The target is the CRISPR-associated protein Csx16 from Piscirickettsiaceae.

Target sequence: MSTLLVTRHVGTIDWLERQGFRVEKVLQHLDIDSVLTGDKVVGNLPIQLAAEVCEKGGRYFHLEVAVPFEYRGKELSAELLDEFNAQISEFKITRVVDGA

Starting binder, a nanobody (VHH) numbered sequentially along its chain: QVQLVETGGGLVQTGGSLRLSCKASGRTGRVVADGWFRQAPGKERDFVAKIFAARGYTTYADSVKGRFTISRDNASNMVYLLMNNLKPEDTAVYYCAARILRIVSDDESTVDDYWGQGTQVTVSS

The predicted pose of the binder on its target:
């Protein structure tokens, strides 16, 4: 069982480790085929990809942060994530299949 | 090649103090955290103290809070553990550890653990 972080910002690693996560891999893009049952996936994934993580028996953790306009495109340190009140929540996401 | 070498262990009486040092060499990645762990005879390796690279936040095992202090000197690549008011139950091999981000490819990195060989601390009654 591994903790996979999907991010472009290395400061997210530092912040997550302080929250008690033990990050093992950092990926810019998630390869869904590499997700194993019991894996933790942390990031800001499109909802359909997050649902695929859950379908494979993985756990999805969503990183929520409100980045001010003046910081768009800038590197986010762990300090900035604290300042912007970053939050992490576990979601269980399931695609609803209609009986059409 | 990352190498961690501990020094400063030894024999000390109850109530005494020691300072352990950890010299890091061959670091080629971004440090996430440095720490100290210990292993008493017949026991699992236990967490003692950790210092994060970002902002230097520290955490301690409950059993050592108020007695032990972890610190880091980035200029010398040294990590220290100051141990005060030592007790016989602190007797163990103490290991320095580092969590380091290693680039694997354009799209992937790993956070790997590196360990020293350990230094013996013995606290006599």
């Amino acid at each position: 069982m591994s903790t996979l972080l999907v991010t472009r910002h290395v400061g997210t690693i530092d912040w997550l480790e302080r929250q008690g996560f033990r990050v093992e891999k950092v990926l810019q893009h998630l390869d869904i085929d590499s997700v194993l049952t019991g894996d933790k996936v942390v990031g800001n994934l499109p909802i359909q990809l997050a649902a695929e993580v859950c379908e494979k028996g993985g756990r999805y953790f969503h990183l929520e942060v409100a980045v001010p306009f003046e910081y768009r495109g800038k590197e986010l340190s762990a300090e900035l994530l604290d300042e912007f009140n970053a939050q992490i929540s576990e979601f269980k996401i399931t695609r609803v299949v209609d009986g059409a | 090649q990352v190498q961690l070498v501990e020094t400063g262990g030894g024999l000390v009486q109850t109530g005494g103090s020691l300072r352990l040092s950890c010299k890091a060499s061959g670091r080629t990645g971004r440090v996430v955290a440095d720490g100290w762990f210990r292993q008493a005879p017949g026991k699992e390796r236990d967490f003692v103290a950790k210092i994060f690279a970002a902002r230097g936040y520290t955490t301690y095992a409950d059993s050592v809070k108020g007695r032990f202090t972890i610190s880091r000197d980035n200029a010398s690549n040294m990590v220290y553990l100051l141990m005060n008011n030592l007790k016989p139950e602190d007797t163990a091999v103490y290991y320095c550890a580092a969590r380091i981000l290693r680039i694997v490819s354009d799209d992937e990195s790993t956070v790997d653990d590196y360990w020293g060989q350990g230094t013996q601390v013995t606290v006599s009654s």

Nothing here is measured in the lab: every structure and the effect of every mutation are computed predictions.

The first design changes the binder's phenylalanine 52 to tryptophan. This CDR2 residue lies against Glu17 and Arg18 on a target helix. Predicted binding is weaker than for the reference, meaning the best design so far, which for now is the starting nanobody. Trp52 touches the same target residues, but the binder's Val32 loses contact with Glu17. The larger ring probably crowds the site and disturbs the neighboring packing. The mutation is dropped.

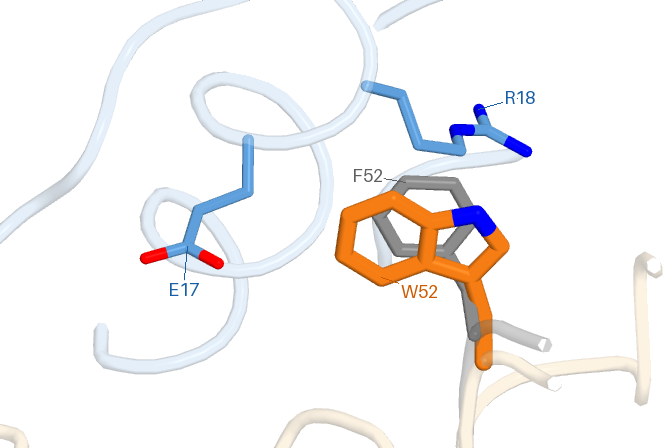
Phenylalanine 52 to tryptophan beside target Glu17 and Arg18, with the old side chain in gray, the new one in orange and target residues in blue. Only one of the repeated predictions is pictured each time, with dashes for its possible hydrogen bonds; some don't hold up in repeat predictions, and the text doesn't count them.

In CDR3, aspartate 107 to threonine alters a residue whose backbone forms a hydrogen bond with the backbone of the target's Gln28. The modelled interaction is essentially unchanged, and the reference stays. Thr107 keeps that bond and adds nothing, which suggests that the aspartate's negative charge contributes little here.

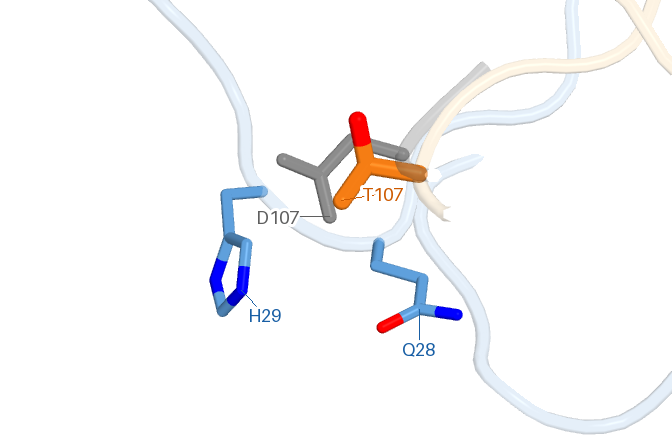
Aspartate 107 to threonine, shown with target Gln28 and His29.

Aspartate 107 to glycine removes the side chain altogether from the same backbone partner of the target's Gln28. This design comes out level with the reference and is not kept. Gly107 still makes the main-chain bond, although the binder's neighboring Asp106 loses its own hydrogen bond to Gln28. Neither that bond nor the Asp107 side chain appears to be essential.

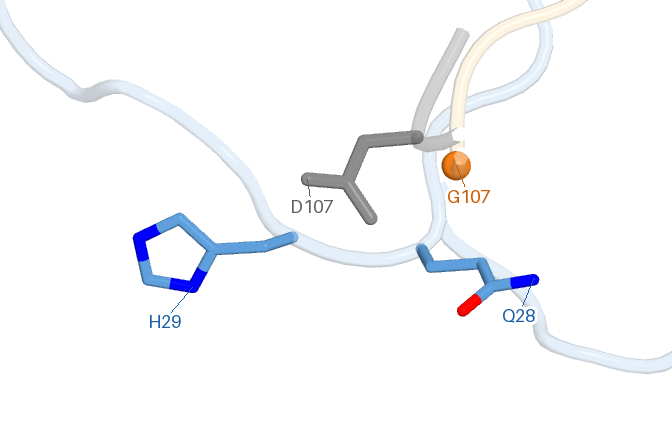
Aspartate 107 to glycine, near target Gln28 and His29.

Further along CDR3, valine 111 to asparagine replaces a residue that rests against the target's Val23 and pairs backbone to backbone with Glu24. The predicted effect is neutral, so valine remains. Asn111 preserves the pairing, touches the target's Ile13 and Glu24, and forms hydrogen bonds with Glu17 and the backbone of Val23. Elsewhere, the binder's Arg99, Leu101 and Glu108 gain packing against Glu17, Val26 and Lys25, respectively. These additions may only repay the loss of the hydrophobic contact with Val23 and the cost of taking a polar amide out of water.

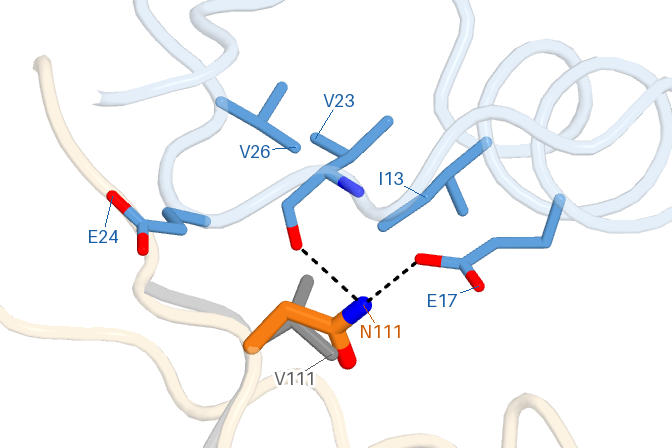
Valine 111 to asparagine among target Ile13, Glu17, Val23, Glu24 and Val26.

The next design changes aspartate 107 to asparagine, where the aspartate's only contact is its main-chain bond to the target's Gln28. The modelled interaction gets stronger. Asn107 retains that bond and also forms side-chain hydrogen bonds with the backbone of the target's Gln28 and His29. The likely reason is that its amide can donate hydrogen bonds to backbone carbonyls, which a charged aspartate cannot do. Glycine has no side chain to offer, and threonine's hydroxyl may be poorly placed. This design becomes the reference, and Asn107 is carried forward.

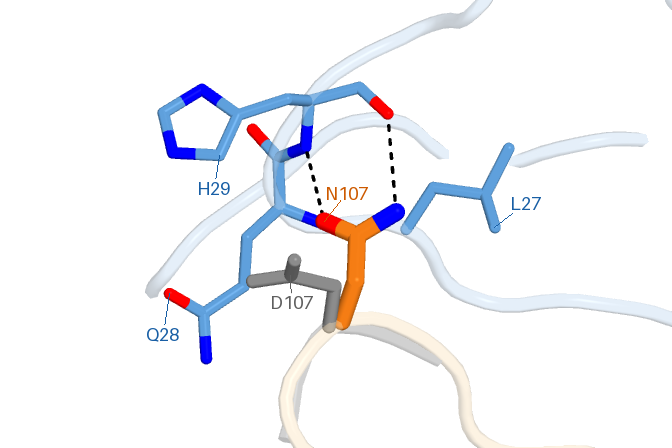
Aspartate 107 to asparagine, alongside target Leu27, Gln28 and His29.

Aspartate 106 to lysine reverses the charge of the adjacent CDR3 residue, whose backbone forms a hydrogen bond with the target's Gln28. Predicted binding stays about the same, and the mutation is not retained. Lys106 only grazes Gln28. The side chain probably faces solvent, where either charge is tolerated, and the result agrees with the earlier sign that this hydrogen bond is dispensable.

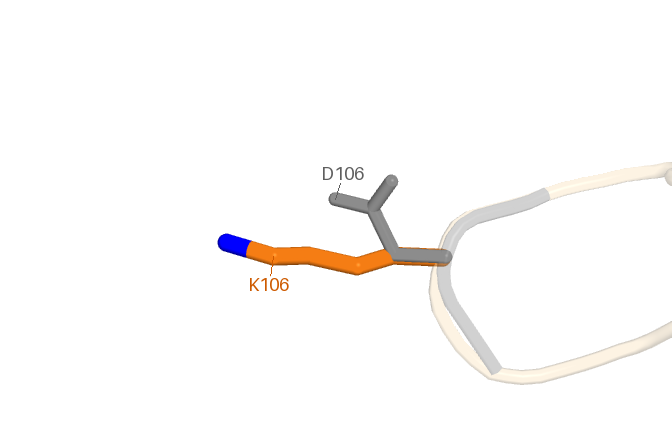
Aspartate 106 to lysine, with no target residue close enough to be drawn.

In CDR1, valine 32 to leucine lengthens a side chain that sits against Ile13 and Glu17 of the target helix. The mutation is computed to be unfavorable and is discarded. Leu32 touches the same residues, so the contacts alone do not explain the loss. One possibility is shape: valine branches at the beta carbon, next to the backbone, whereas leucine branches farther out and may fit less comfortably against the helix.

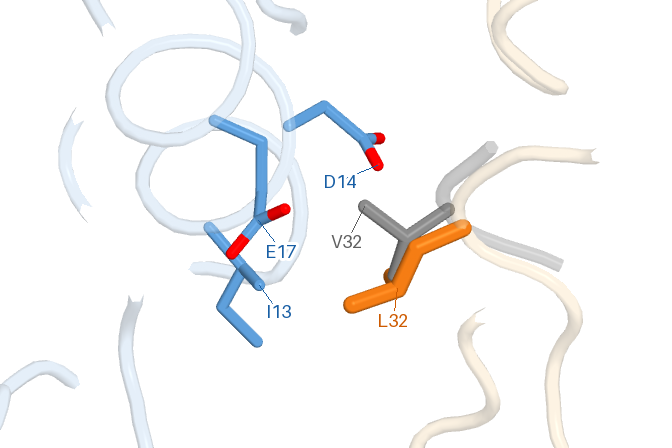
Valine 32 to leucine, facing target Ile13, Asp14 and Glu17.

Serine 109 to leucine places a hydrophobic side chain on a CDR3 residue that pairs through its backbone with Val26, in a strand of the target. The design comes out behind in the prediction, and serine stays. Leu109 keeps the pairing and adds side-chain contact with Val26. Meanwhile, the target's Val10 gains contact with the binder's Leu101 and loses it with Arg30. The extra bulk may shift the binder's loops enough to outweigh the new hydrophobic contact.

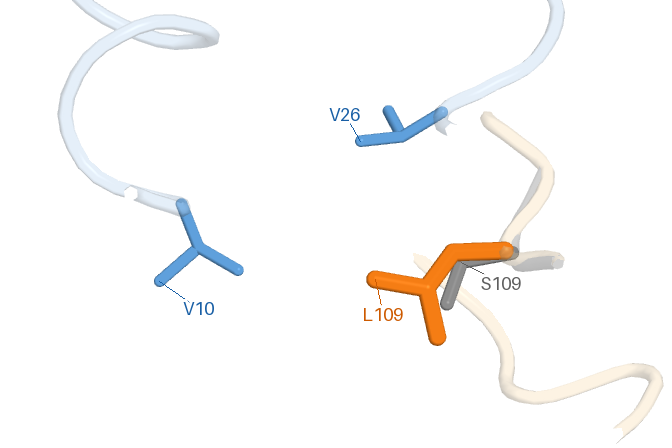
Serine 109 to leucine, shown with target Val10 and Val26.

Arginine 99 to tyrosine changes a CDR3 residue that forms a salt bridge with the target's Glu17 and a hydrogen bond with the backbone of Val23. It also lies against the target's Arg22, despite their like charges. The predicted effect is strongly negative, and the reference is unchanged. The mutant cannot be placed on the target with confidence, so its contacts cannot be described. Arginine probably anchors the interface by linking the target's helix to the segment that follows it. A neutral, rigid ring cannot make the salt bridge, and any relief from repulsion by Arg22 is apparently too small to compensate.

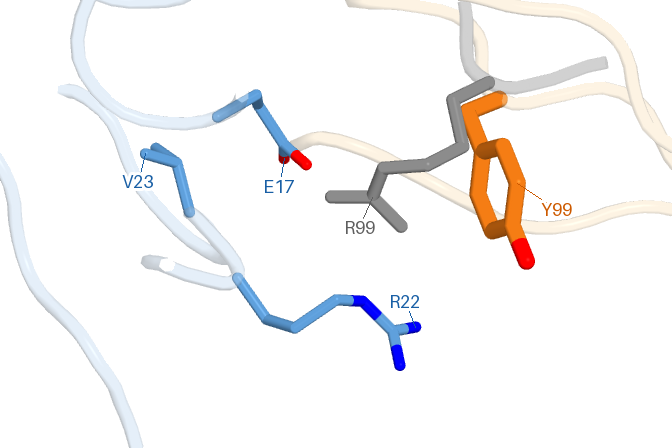
Arginine 99 to tyrosine, with target Glu17, Arg22 and Val23.

Back in CDR1, arginine 30 to valine shortens a residue that touches the target's Val10 and forms a salt bridge with Asp14. The modelled interaction gets weaker, so arginine is kept. Val30 makes no consistent contact with the target. The surrounding packing also rearranges: the binder's Val32 loses Glu17 and Ala54 loses Asp14, while Phe52 picks up Asp14 and Arg99 gains packing against Glu17. This position seems to need the reach and positive charge of arginine, though the mutation does not separate the two.

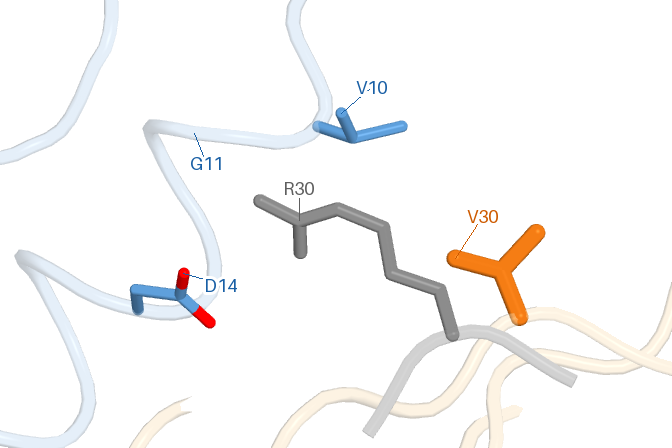
Arginine 30 to valine, near target Val10, Gly11 and Asp14.

Asparagine 107 to tyrosine replaces the amide that forms hydrogen bonds with the backbone of the target's Gln28 and His29. Predicted binding is weaker, and Asn107 remains. Tyr107 keeps the main-chain bond to Gln28 and lays its ring against Gln28 and His29, but the side-chain hydrogen bonds are gone. Together with the aspartate, threonine and glycine results, this suggests that the site rewards a precisely placed hydrogen-bonding group more than added contact surface.

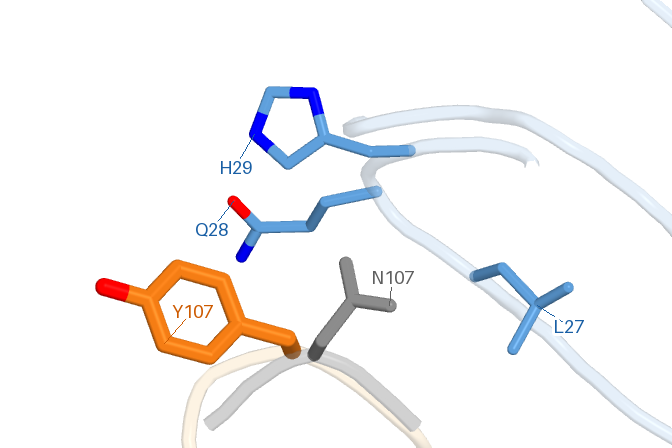
Asparagine 107 to tyrosine, alongside target Leu27, Gln28 and His29.

Serine 109 to aspartate puts a negative charge on the residue whose backbone pairs with the target's Val26. This mutation is computed to be unfavorable and is not carried forward. Asp109 preserves the pairing without adding a contact of its own, while the binder's Glu108 gains packing against the target's Lys25. The contacts offer no clear cause. Since both leucine and aspartate fall behind, the position may prefer a small, neutral side chain beside the paired backbones.

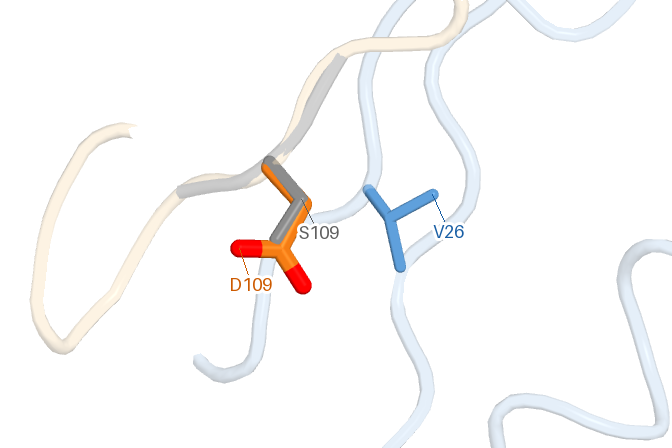
Serine 109 to aspartate, next to target Val26.

In CDR2, arginine 55 to glycine removes a long, charged side chain. In the reference, this residue lies against the target's Glu79 and forms a hydrogen bond with it through the binder's backbone. The design comes out ahead in the prediction. Gly55 keeps the hydrogen bond, and over in CDR3, Asn107 gains packing against the target's His29. Arg55 makes no salt bridge with Glu79 despite their opposite charges, so its side chain may contribute little. Glycine may also let the loop settle more easily, although the contacts do not establish this. The design, now carrying Gly55 and Asn107, becomes the reference.

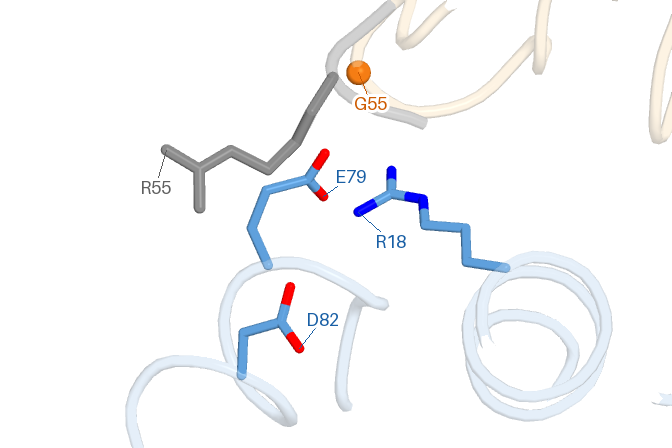
Arginine 55 to glycine, shown with target Arg18, Glu79 and Asp82.

Valine 32 to isoleucine enlarges the CDR1 side chain that meets the target's Ile13 and Glu17. The prediction shows no appreciable change, and valine is retained. Ile32 touches the same target residues. Isoleucine is the same size as leucine but shares valine's beta branch, so the contrast with leucine supports the idea that shape matters more than volume here.

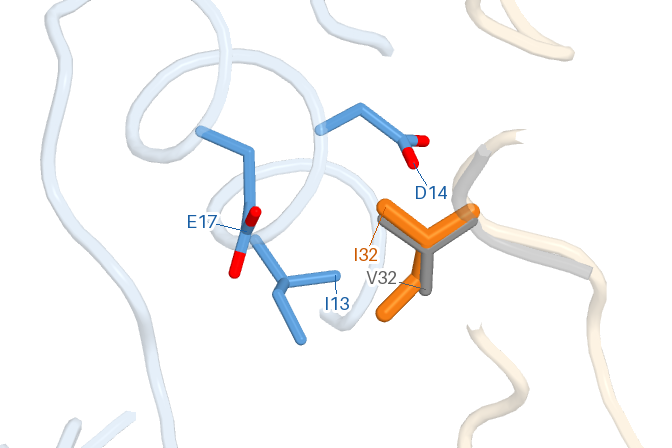
Valine 32 to isoleucine, facing target Ile13, Asp14 and Glu17.

Alanine 54 to serine adds a hydroxyl to a CDR2 residue that touches the target's Asp14 and forms a backbone hydrogen bond with Arg18. The predicted effect is neutral, leaving the reference as it is. Ser54 keeps both interactions and adds a hydrogen bond to the target's Glu79. That bond probably just replaces ones that the two groups would otherwise make with water.

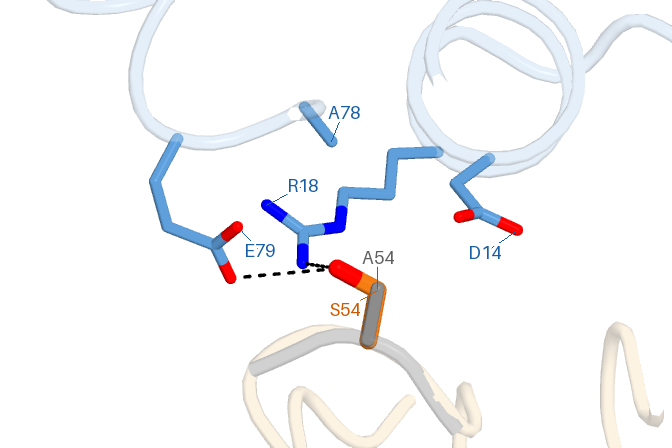
Alanine 54 to serine among target Asp14, Arg18, Ala78 and Glu79.

Phenylalanine 52 to lysine exchanges the ring lying against the target's Glu17 and Arg18 for a flexible, positively charged chain. Predicted binding is much weaker, and the mutation is dropped. Lys52 touches Glu17 and forms a hydrogen bond with its backbone, but makes no salt bridge and loses contact with Arg18. The binder's Tyr57 gains a hydrogen bond to Arg18. Lysine probably gives up the ring's flat packing surface while bringing a like charge near Arg18. With tryptophan also behind, the site appears to suit an aromatic ring of phenylalanine's size.

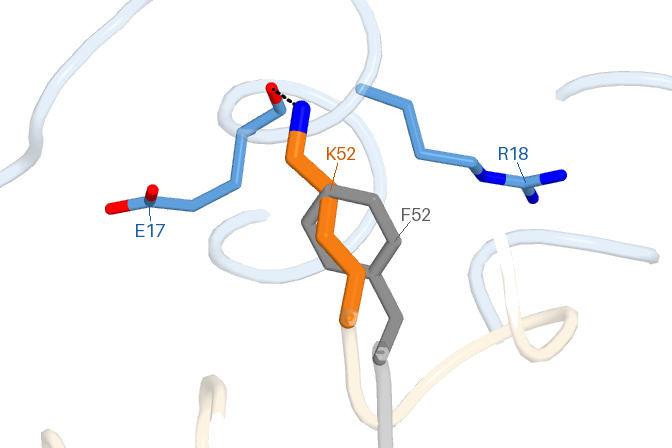
Phenylalanine 52 to lysine, beside target Glu17 and Arg18.

The best design overall carries two mutations, aspartate 107 to asparagine and arginine 55 to glycine. Its predicted binding is stronger than that of the starting nanobody, and its modelled interface is of moderate confidence.

Final binder sequence: QVQLVETGGGLVQTGGSLRLSCKASGRTGRVVADGWFRQAPGKERDFVAKIFAAGGYTTYADSVKGRFTISRDNASNMVYLLMNNLKPEDTAVYYCAARILRIVSDNESTVDDYWGQGTQVTVSS

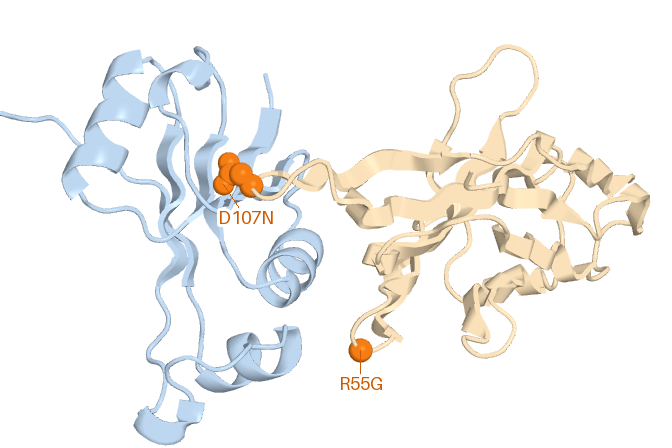
The whole final complex, with the target in pale blue, the binder in pale orange and the positions that differ from the start, 55 and 107, as orange spheres.

Against Csx16, the predictions favor a binder that covers the helix from Val10 to Arg18 and runs its CDR3 backbone along the target's Glu24, Val26 and Gln28. On the helix side, the most sensitive binder positions tested are 99, with an arginine that reaches Glu17 and the backbone of Val23, and 52, with a phenylalanine across Glu17 and Arg18. Position 30 favors an arginine that reaches Asp14, and position 32 a beta-branched valine or isoleucine against Ile13. Near the target's Glu79, binder position 55 does better as glycine than as arginine.

Along CDR3, the predictions favor a small, neutral serine at 109 and an asparagine at 107 that bonds to the backbone of the target's Gln28 and His29. Binder positions 54, 106 and 111 tolerate the substitutions tried without gaining from them. The modelled salt bridges from the binder's Glu108 to Lys25 and from Asp113 to Arg22 are present in both the starting and final designs, but their value is untested. The changes to avoid, by these predictions, are removing the arginine at 30 or 99, putting a larger ring or a positive charge at 52, using leucine at 32, adding bulk or negative charge at 109, and trading the amide at 107 for an aromatic ring.